Engineer: The target is small ubiquitin-related modifier (SUMO), with this sequence: MNNTSQRFQISSTASRIDTYHEKQEGVKTENNDHINLKVAGQDGSVVQFKIKRHTPLSKLMKAYCERQGLTIRQIRFRFDGQPINETDTPAQLEMEDEDTIDVFQQQTGGLY

The starting binder is a nanobody: EVQLVESGGGLVQAGGSLRLSCVASGISIDDHVLAWYRQPPGNERDWVATIIDENTDYADSVKGRFTVSRDNAKNTLYLQMNSLEPEDTATYYCWDTDDKIWGQGTLVTVSS

In silico complex, binder last:
């Protein structure tokens, strides 16, 4: 019943046109738009993902869980020893191509 | 409300091909982590393929035969299945990991 959501879907076409213009100009960020990342499990397994540098890493974590048959609650993801937050992106964490994300079982011990 | 509707299932001879479609509403699929699962008769759902950005990932049993793709203009996820085998017989489901929504499923039967 809300007209706003349905009518304004049509205007998203204009947004795609704007995006097209940015890509056509060959902005340097487009050359670095994607990154290959490795996700290393404790069992020695490695899964490789190619994602955009501005895609939230939570999306990668979800895709990894789908592949492995795990829930996000069962594991933790770390980059350079630091926990990865839901909204972190490869660009924000200054990740480079072929960087590794480490996967660990969820810890529940001690003071936490 | 998010809704996923699969289609394209049917009966096909071994060695044949089918293309499944999953039409989404209530979301834009280009920024969601989407997957295909299948449930063989009398068995649990098995992961088949996942797509995020340009990253596609496949179960070993279908790698090289199945291809996941999407058409953002039609808000549709596809699964191209080639070189089908009787073991591919299952109900195929579209899954949105961000919203945790399943489609209704489409039955694929591969006869020998």
């Amino acid at each position: 019943m809300n007209n706003t959501s349905q009518r304004f879907q049509i205007s998203s076409t204009a947004s795609r046109i704007d995006t097209y213009h940015e890509k056509q100009e060959g902005v340097k960020t487009e050359n670095n738009d994607h990154i290959n990342l490795k996700v290393a499990g404790q069992d020695g397994s490695v899964v490789q993902f190619k994602i955009k540098r501005h895609t939230p890493l939570s999306k990668l974590m979800k895709a990894y869980c789908e592949r492995q048959g795990l829930t996000i609650r069962q594991i933790r993801f770390r980059f350079d020893g630091q926990p990865i937050n839901e909204t972190d992106t490869p660009a924000q964490l200054e990740m480079e191509d072929e960087d590794t994300i480490d996967v660990f079982q969820q810890q529940t011990g001690g003071l936490y | 409300e998010v809704q996923l509707v699969e289609s394209g299932g049917g009966l096909v001879q071994a060695g044949g091909s089918l293309r499944l479609s999953c039409v989404a509403s209530g979301i834009s699929i280009d920024d969601h982590v989407l997957a295909w699962y299948r449930q063989p008769p009398g068995n649990e759902r098995d992961w088949v393929a996942t797509i995020i950005d340009e990253n596609t990932d496949y179960a070993d049993s279908v790698k090289g035969r199945f291809t996941v793709s999407r058409d953002n203009a039609k808000n549709t996820l596809y699964l191209q299945m080639n070189s089908l085998e009787p073991e591919d017989t299952a109900t195929y489901y579209c899954w949105d990991t961000d919203d945790k929504i399943w489609g209704q499923g489409t039955l694929v039967t591969v006869s020998s």

How does it sit?

Analyst: All structures and binding effects here are computed, not measured, and numbering runs sequentially along each chain, without an antibody scheme. The nanobody's CDR2 lies against the target's strand residues H34 and F49 to K52. CDR1, CDR3, framework residues Y37 and W47, and part of CDR2 meet the target helix bearing K59, K62, A63, E66 and R67.

Engineer: Is D53S, in CDR2, expected to keep, gain or lose binding?

Analyst: It is likely to lose binding. Binder D53 rests against target I51, K52 and T55, hydrogen bonding to T55 and the K52 backbone. Serine is shorter and uncharged and may not sustain those bonds, though the variant has no reliable pose to confirm it.

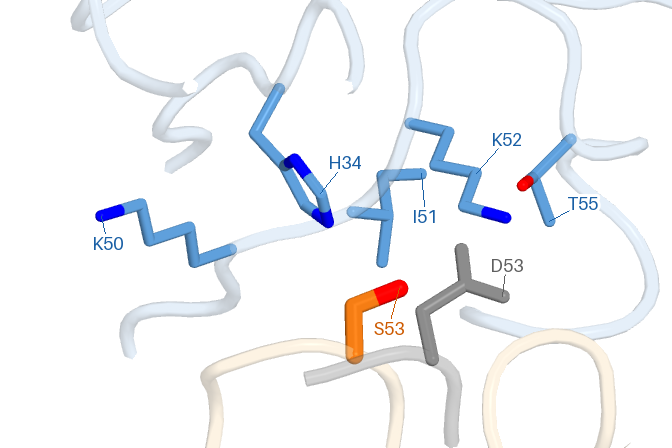
D53S near target I51, K52 and T55, with the old side chain gray, the new one orange and target residues blue. Each close-up shows one of several predicted models, with close polar atoms joined by dashes; the text goes by what most predictions agree on, which may be fewer bonds.

Engineer: Is D31L+E54Q+D98S a stronger binder than the parent, our best design so far?

Analyst: No, it is predicted to be much weaker. In the parent, the D31 backbone bonds to target K59, E54 bonds to target H34, and D98 forms salt bridges with target K59 and K62. The variant finds no dependable placement. Removing three negative charges near a lysine-rich surface is a plausible cause, but their shares can't be separated.

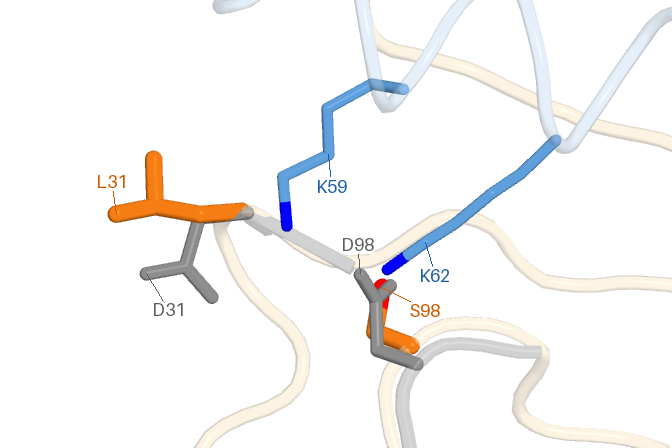
D31L and D98S near target K59 and K62, with the variant laid onto the parent's pose.

Engineer: Tell me if A35K+N55L+D57Y compromises binding.

Analyst: Yes, severely, according to the prediction. Binder A35 has no steady contact, but N55 bonds to the target K50 backbone and D57 pairs with target R67. Leucine cannot make that side-chain bond, and tyrosine lacks the charge. With three changes and an uncertain pose, none can be singled out.

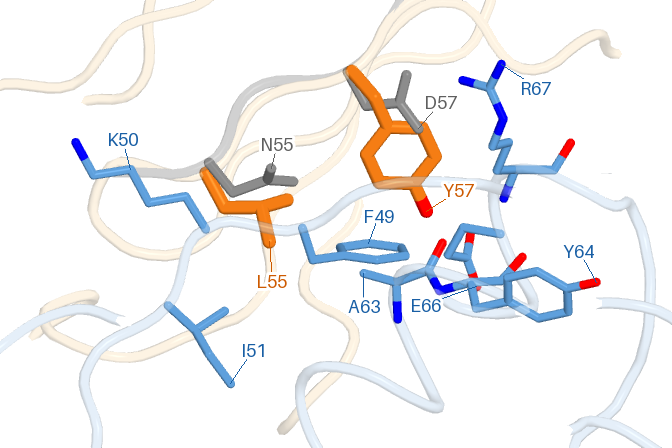
N55L and D57Y near target F49, K50 and R67, with the variant laid onto the parent's pose.

Engineer: Does I52F, in CDR2, weaken binding?

Analyst: No, it is predicted to strengthen it greatly. Isoleucine touches only target K59, whereas phenylalanine reaches I51, T55, K59, L60 and A63, apparently filling a largely hydrophobic groove between strand and helix. Binder D53 trades its bonds to target K52 and T55 for one to H34, and E54 gains a salt bridge with target K50. This variant becomes the parent.

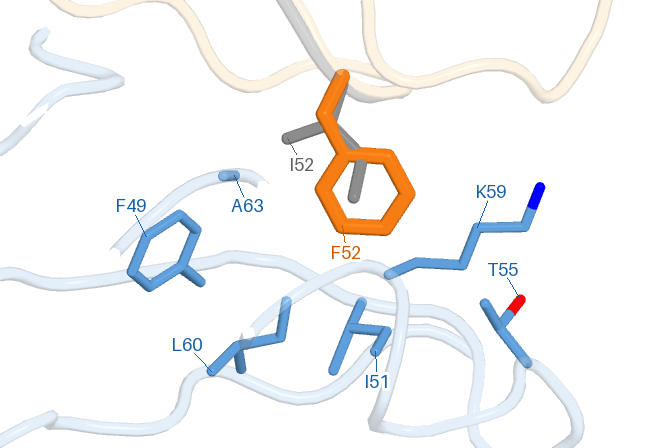
I52F among target I51, T55, K59, L60 and A63, with the old binder laid onto the new pose.

Engineer: Should N55F keep, gain or lose binding?

Analyst: It is likely to lose binding. The ring touches target F49 and A63 but gives up the asparagine's bond to the target K50 backbone. Binder D53 recovers its bond to the target K52 backbone, yet in this parent the exchange seems not to pay.

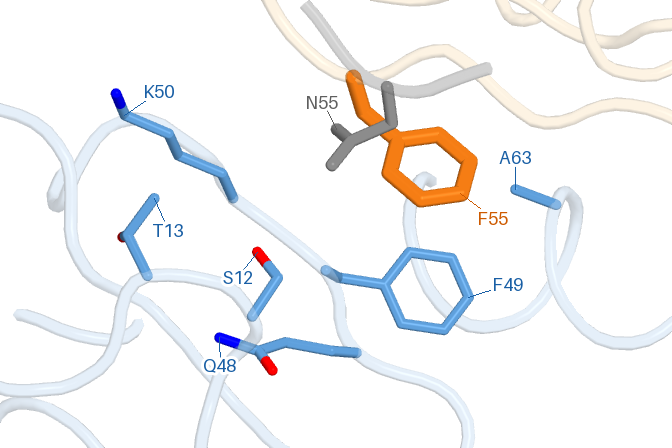
N55F beside target F49, K50 and A63.

Engineer: Does F52Q bind more strongly than the parent?

Analyst: No, it is modelled as far weaker. Glutamine keeps contact with target K59 and A63 but loses I51, T55 and L60. That supports the idea that the groove favors a large nonpolar ring.

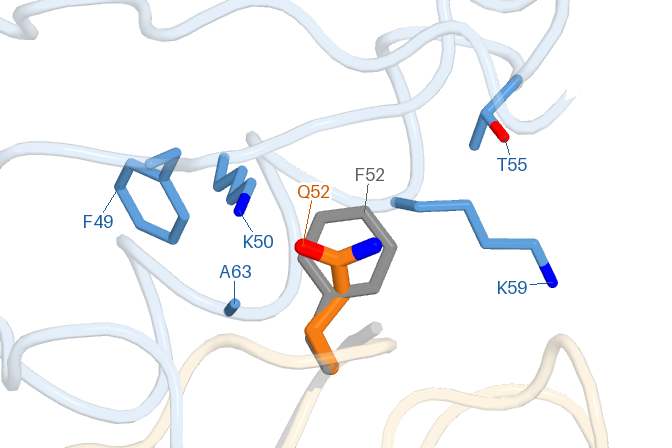
F52Q near target T55, K59 and A63, with the old binder laid onto the new pose.

Engineer: Tell me whether A35L, in CDR1, harms binding.

Analyst: Yes, predicted binding suffers badly. Alanine only grazes target E66. Leucine presses against it, while binder T50 and F52 both lose target A63. The extra bulk may prop the binder away from the helix.

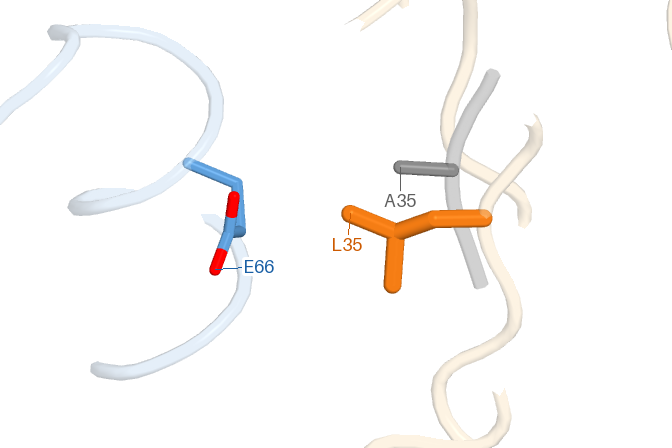
A35L next to target E66.

Engineer: Does T56K+D98E+D99T weaken binding?

Analyst: No, predicted binding strengthens. Binder positions 56 and 99 make no steady contact before or after, and E98 keeps the aspartate's salt bridges with target K59 and K62. Binder D31 adds a salt bridge with K59, which may help, but the contacts don't reveal which change is responsible. All three carry forward.

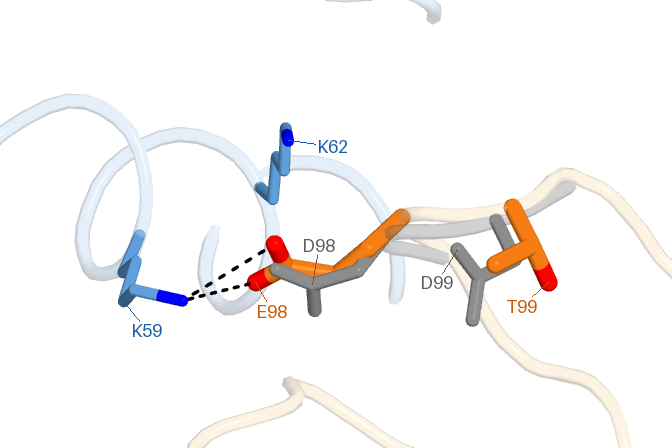
D98E and D99T near target K59 and K62.

Engineer: What do you expect of D31Q+V33Y+W95Y: binding kept, gained or lost?

Analyst: Likely lost, by a wide margin. Binder Q31 lacks the aspartate's hydrogen bond and salt bridge to target K59. Position 33 shifts from target K59, K62 and A63 to A63 and E66, and Y95 misses the tryptophan's bond to E66. Binder W47 and T50 also lose their helix contacts, suggesting that the combination loosens this whole face.

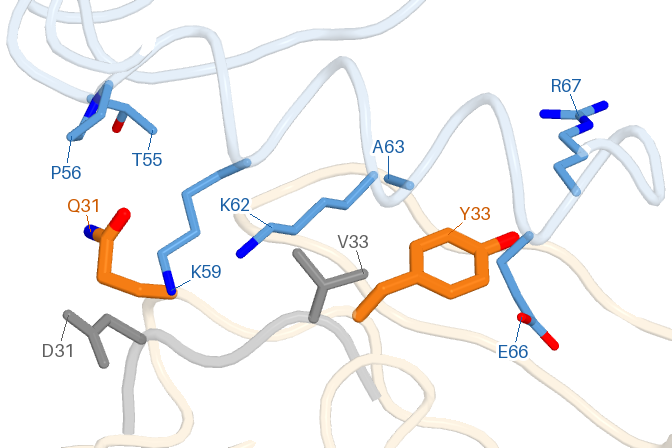
V33Y and D31Q along target K59, K62, A63 and E66.

Engineer: Is D30G+E54D+N55F stronger than the parent?

Analyst: Yes, stronger in the prediction, and it becomes the parent. Binder position 30 has no steady contact either way. D54 swaps the salt bridge with target K50 for a hydrogen bond to H34, and F55 lies against target F49 without the backbone bond to K50. Binder D53 now pairs with target K59, the Y58 backbone bonds to target R67, and E98 leans on target K62, while V33, D53 and D57 each shed a contact. Since N55F alone scored as a loss earlier, its effect may depend on its neighbors, or the other changes may outweigh it.

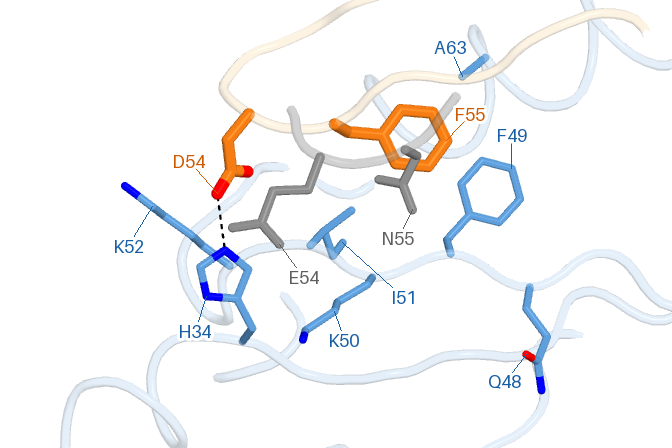
N55F and E54D near target H34, F49 and K50.

Engineer: Tell me if E98D, in CDR3, compromises binding.

Analyst: No, predicted binding is intact. The shorter side chain loses some packing against target K62 but keeps the salt bridge, so charge appears to matter more than length. With no clear gain, the parent retains E98.

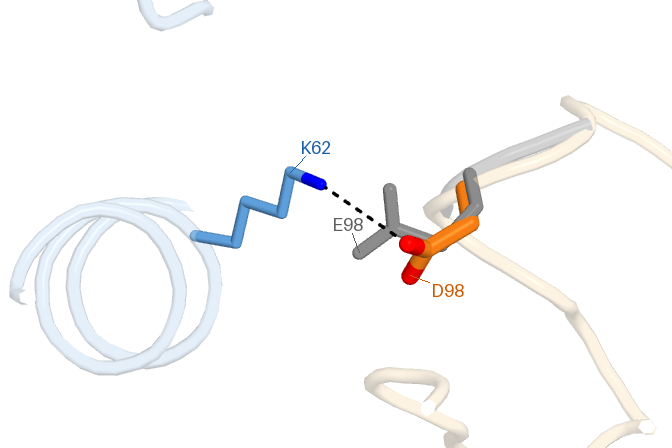
E98D beside target K62.

Engineer: Does F52Y+D53Y+Y58Q weaken binding?

Analyst: Yes, sharply, in the model. The variant has no trustworthy pose. It adds a hydroxyl to the ring in the groove, removes the charge that pairs with target K59, and replaces the residue whose backbone bonds to target R67. Any of these could contribute.

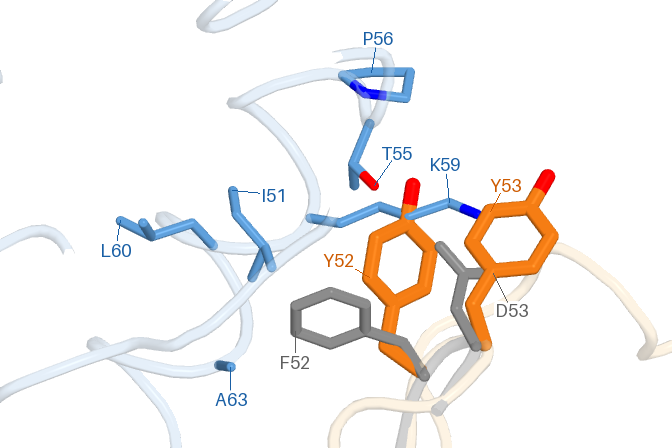
F52Y and D53Y near target I51, T55, K59 and L60, with the variant laid onto the parent's pose.

Engineer: Is D54P expected to keep, gain or lose binding?

Analyst: It is likely to lose a great deal. Proline touches target K50 in place of bonding to H34. Binder V33 and F55 pick up contacts, but F52 loses target L60 and A63, and D53 loses its salt bridge with K59. Proline's rigid backbone may reshape CDR2 and partly unseat F52.

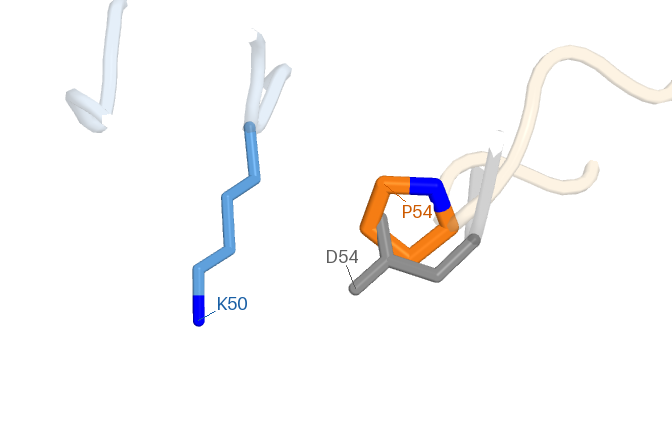
D54P beside target K50, with the old binder laid onto the new pose.

Engineer: Is V33D, in CDR1, a stronger binder than the parent?

Analyst: No, it is computed to be far weaker. Valine nestles against target K59 and K62, while the aspartate variant has no convincing pose. An acid might seem suited to lysines, but this position probably needs to cover their nonpolar stems, where burying a charge is costly.

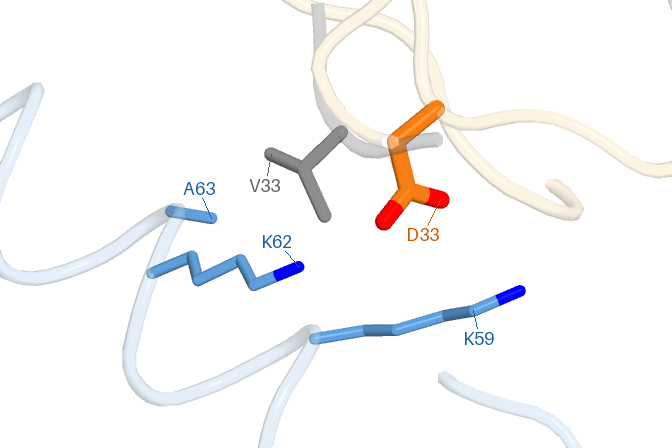
V33D near target K59, K62 and A63.

Engineer: Tell me whether A35E+F55N+D57N impairs binding.

Analyst: Yes, predicted binding falls steeply. The changes put an acid near target E66, remove the ring from target F49, and neutralize the partner of target R67. Each could hurt, but no reliable placement emerges to distinguish them.

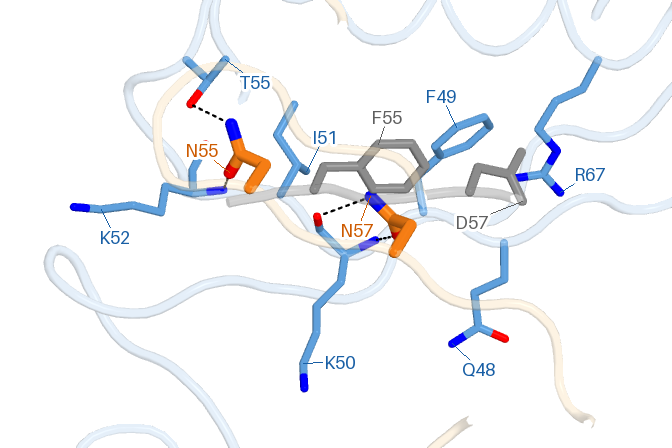
F55N and D57N near target F49, K50 and R67.

Engineer: Does D53E+D54E+T97A weaken binding?

Analyst: Yes, it is predicted to weaken it greatly. Binder E53 bonds to target T55 instead of pairing with K59, which binder E98 picks up. E54 still bonds to target H34 but packs less, and A97 nearly loses the threonine's contact with target E66. Preserving charge is not enough here, though the loss could come from the longer acids, the smaller residue at 97, or both.

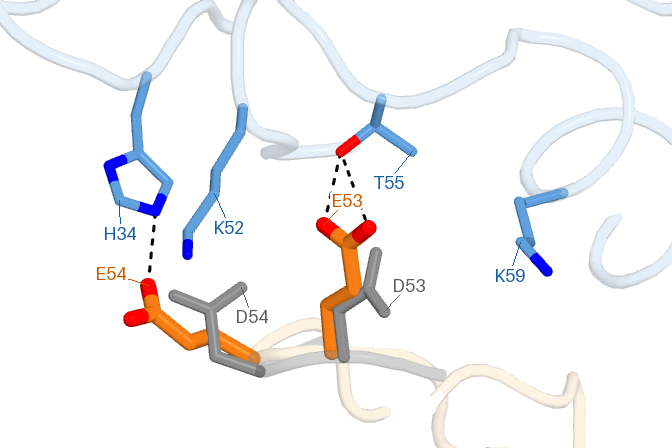
D53E and D54E near target H34, T55 and K59.

Engineer: Would A35V+T50Q+Y58E keep, gain or lose binding?

Analyst: It is likely to lose heavily. Binder V35 meets target E66 and Q50 adds a bond to the target A63 backbone. Despite these and a few other new contacts, position 58 loses its bond to target R67, V33 leaves target K62, and D53 no longer pairs with target K59. Crowding against the helix may contribute, as suspected for A35L.

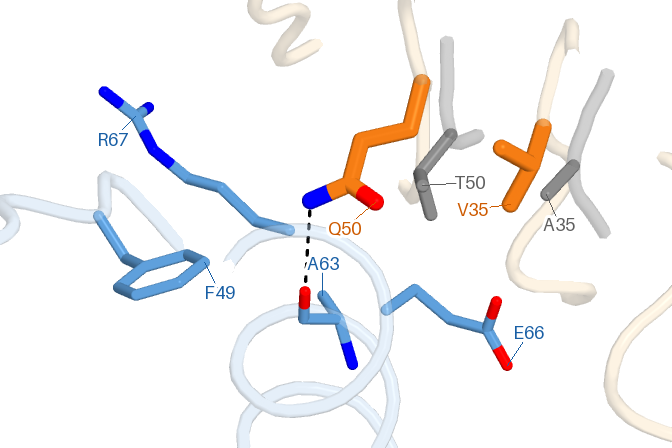
T50Q and A35V near target A63, E66 and R67.

Engineer: Which design is best overall?

Analyst: The one carrying D30G+I52F+E54D+N55F+T56K+D98E+D99T. It has a confidently modelled interface and is predicted to bind far better than the start. Its sequence is: EVQLVESGGGLVQAGGSLRLSCVASGISIGDHVLAWYRQPPGNERDWVATIFDDFKDYADSVKGRFTVSRDNAKNTLYLQMNSLEPEDTATYYCWDTETKIWGQGTLVTVSS

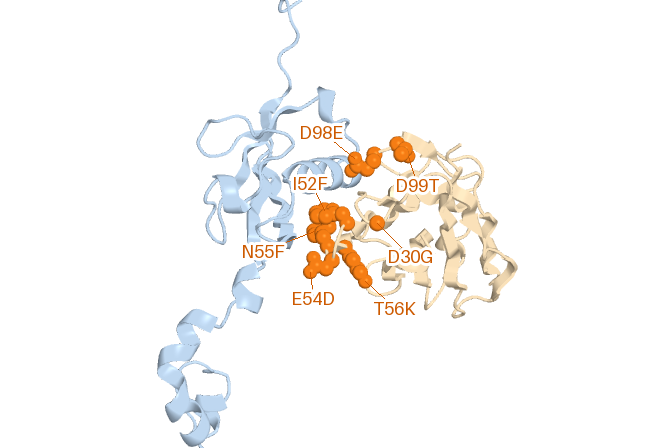
The whole final complex, with the target pale blue, the binder pale orange and side chains that differ from the start as orange spheres.

Engineer: What does this target want from a binder?

Analyst: The predictions most clearly favor phenylalanine at binder position 52, in the groove formed by target I51, T55, K59, L60 and A63. Around it they favor acids facing basic residues: D53 for target K59, D57 for R67, and either aspartate or glutamate at 98 for K62. Binder V33 supplies compact nonpolar packing against the lysines. The best design also has D54 at target H34, F55 at target F49, and Y37 and W95 bonding to target E66, though their individual benefits are unproven.

The predictions argue against glutamine at binder position 52, serine at 53, proline at 54 and an acid at 33. They also favor leaving alanine at 35, since every variant with something larger there fares much worse, although only leucine appears on its own.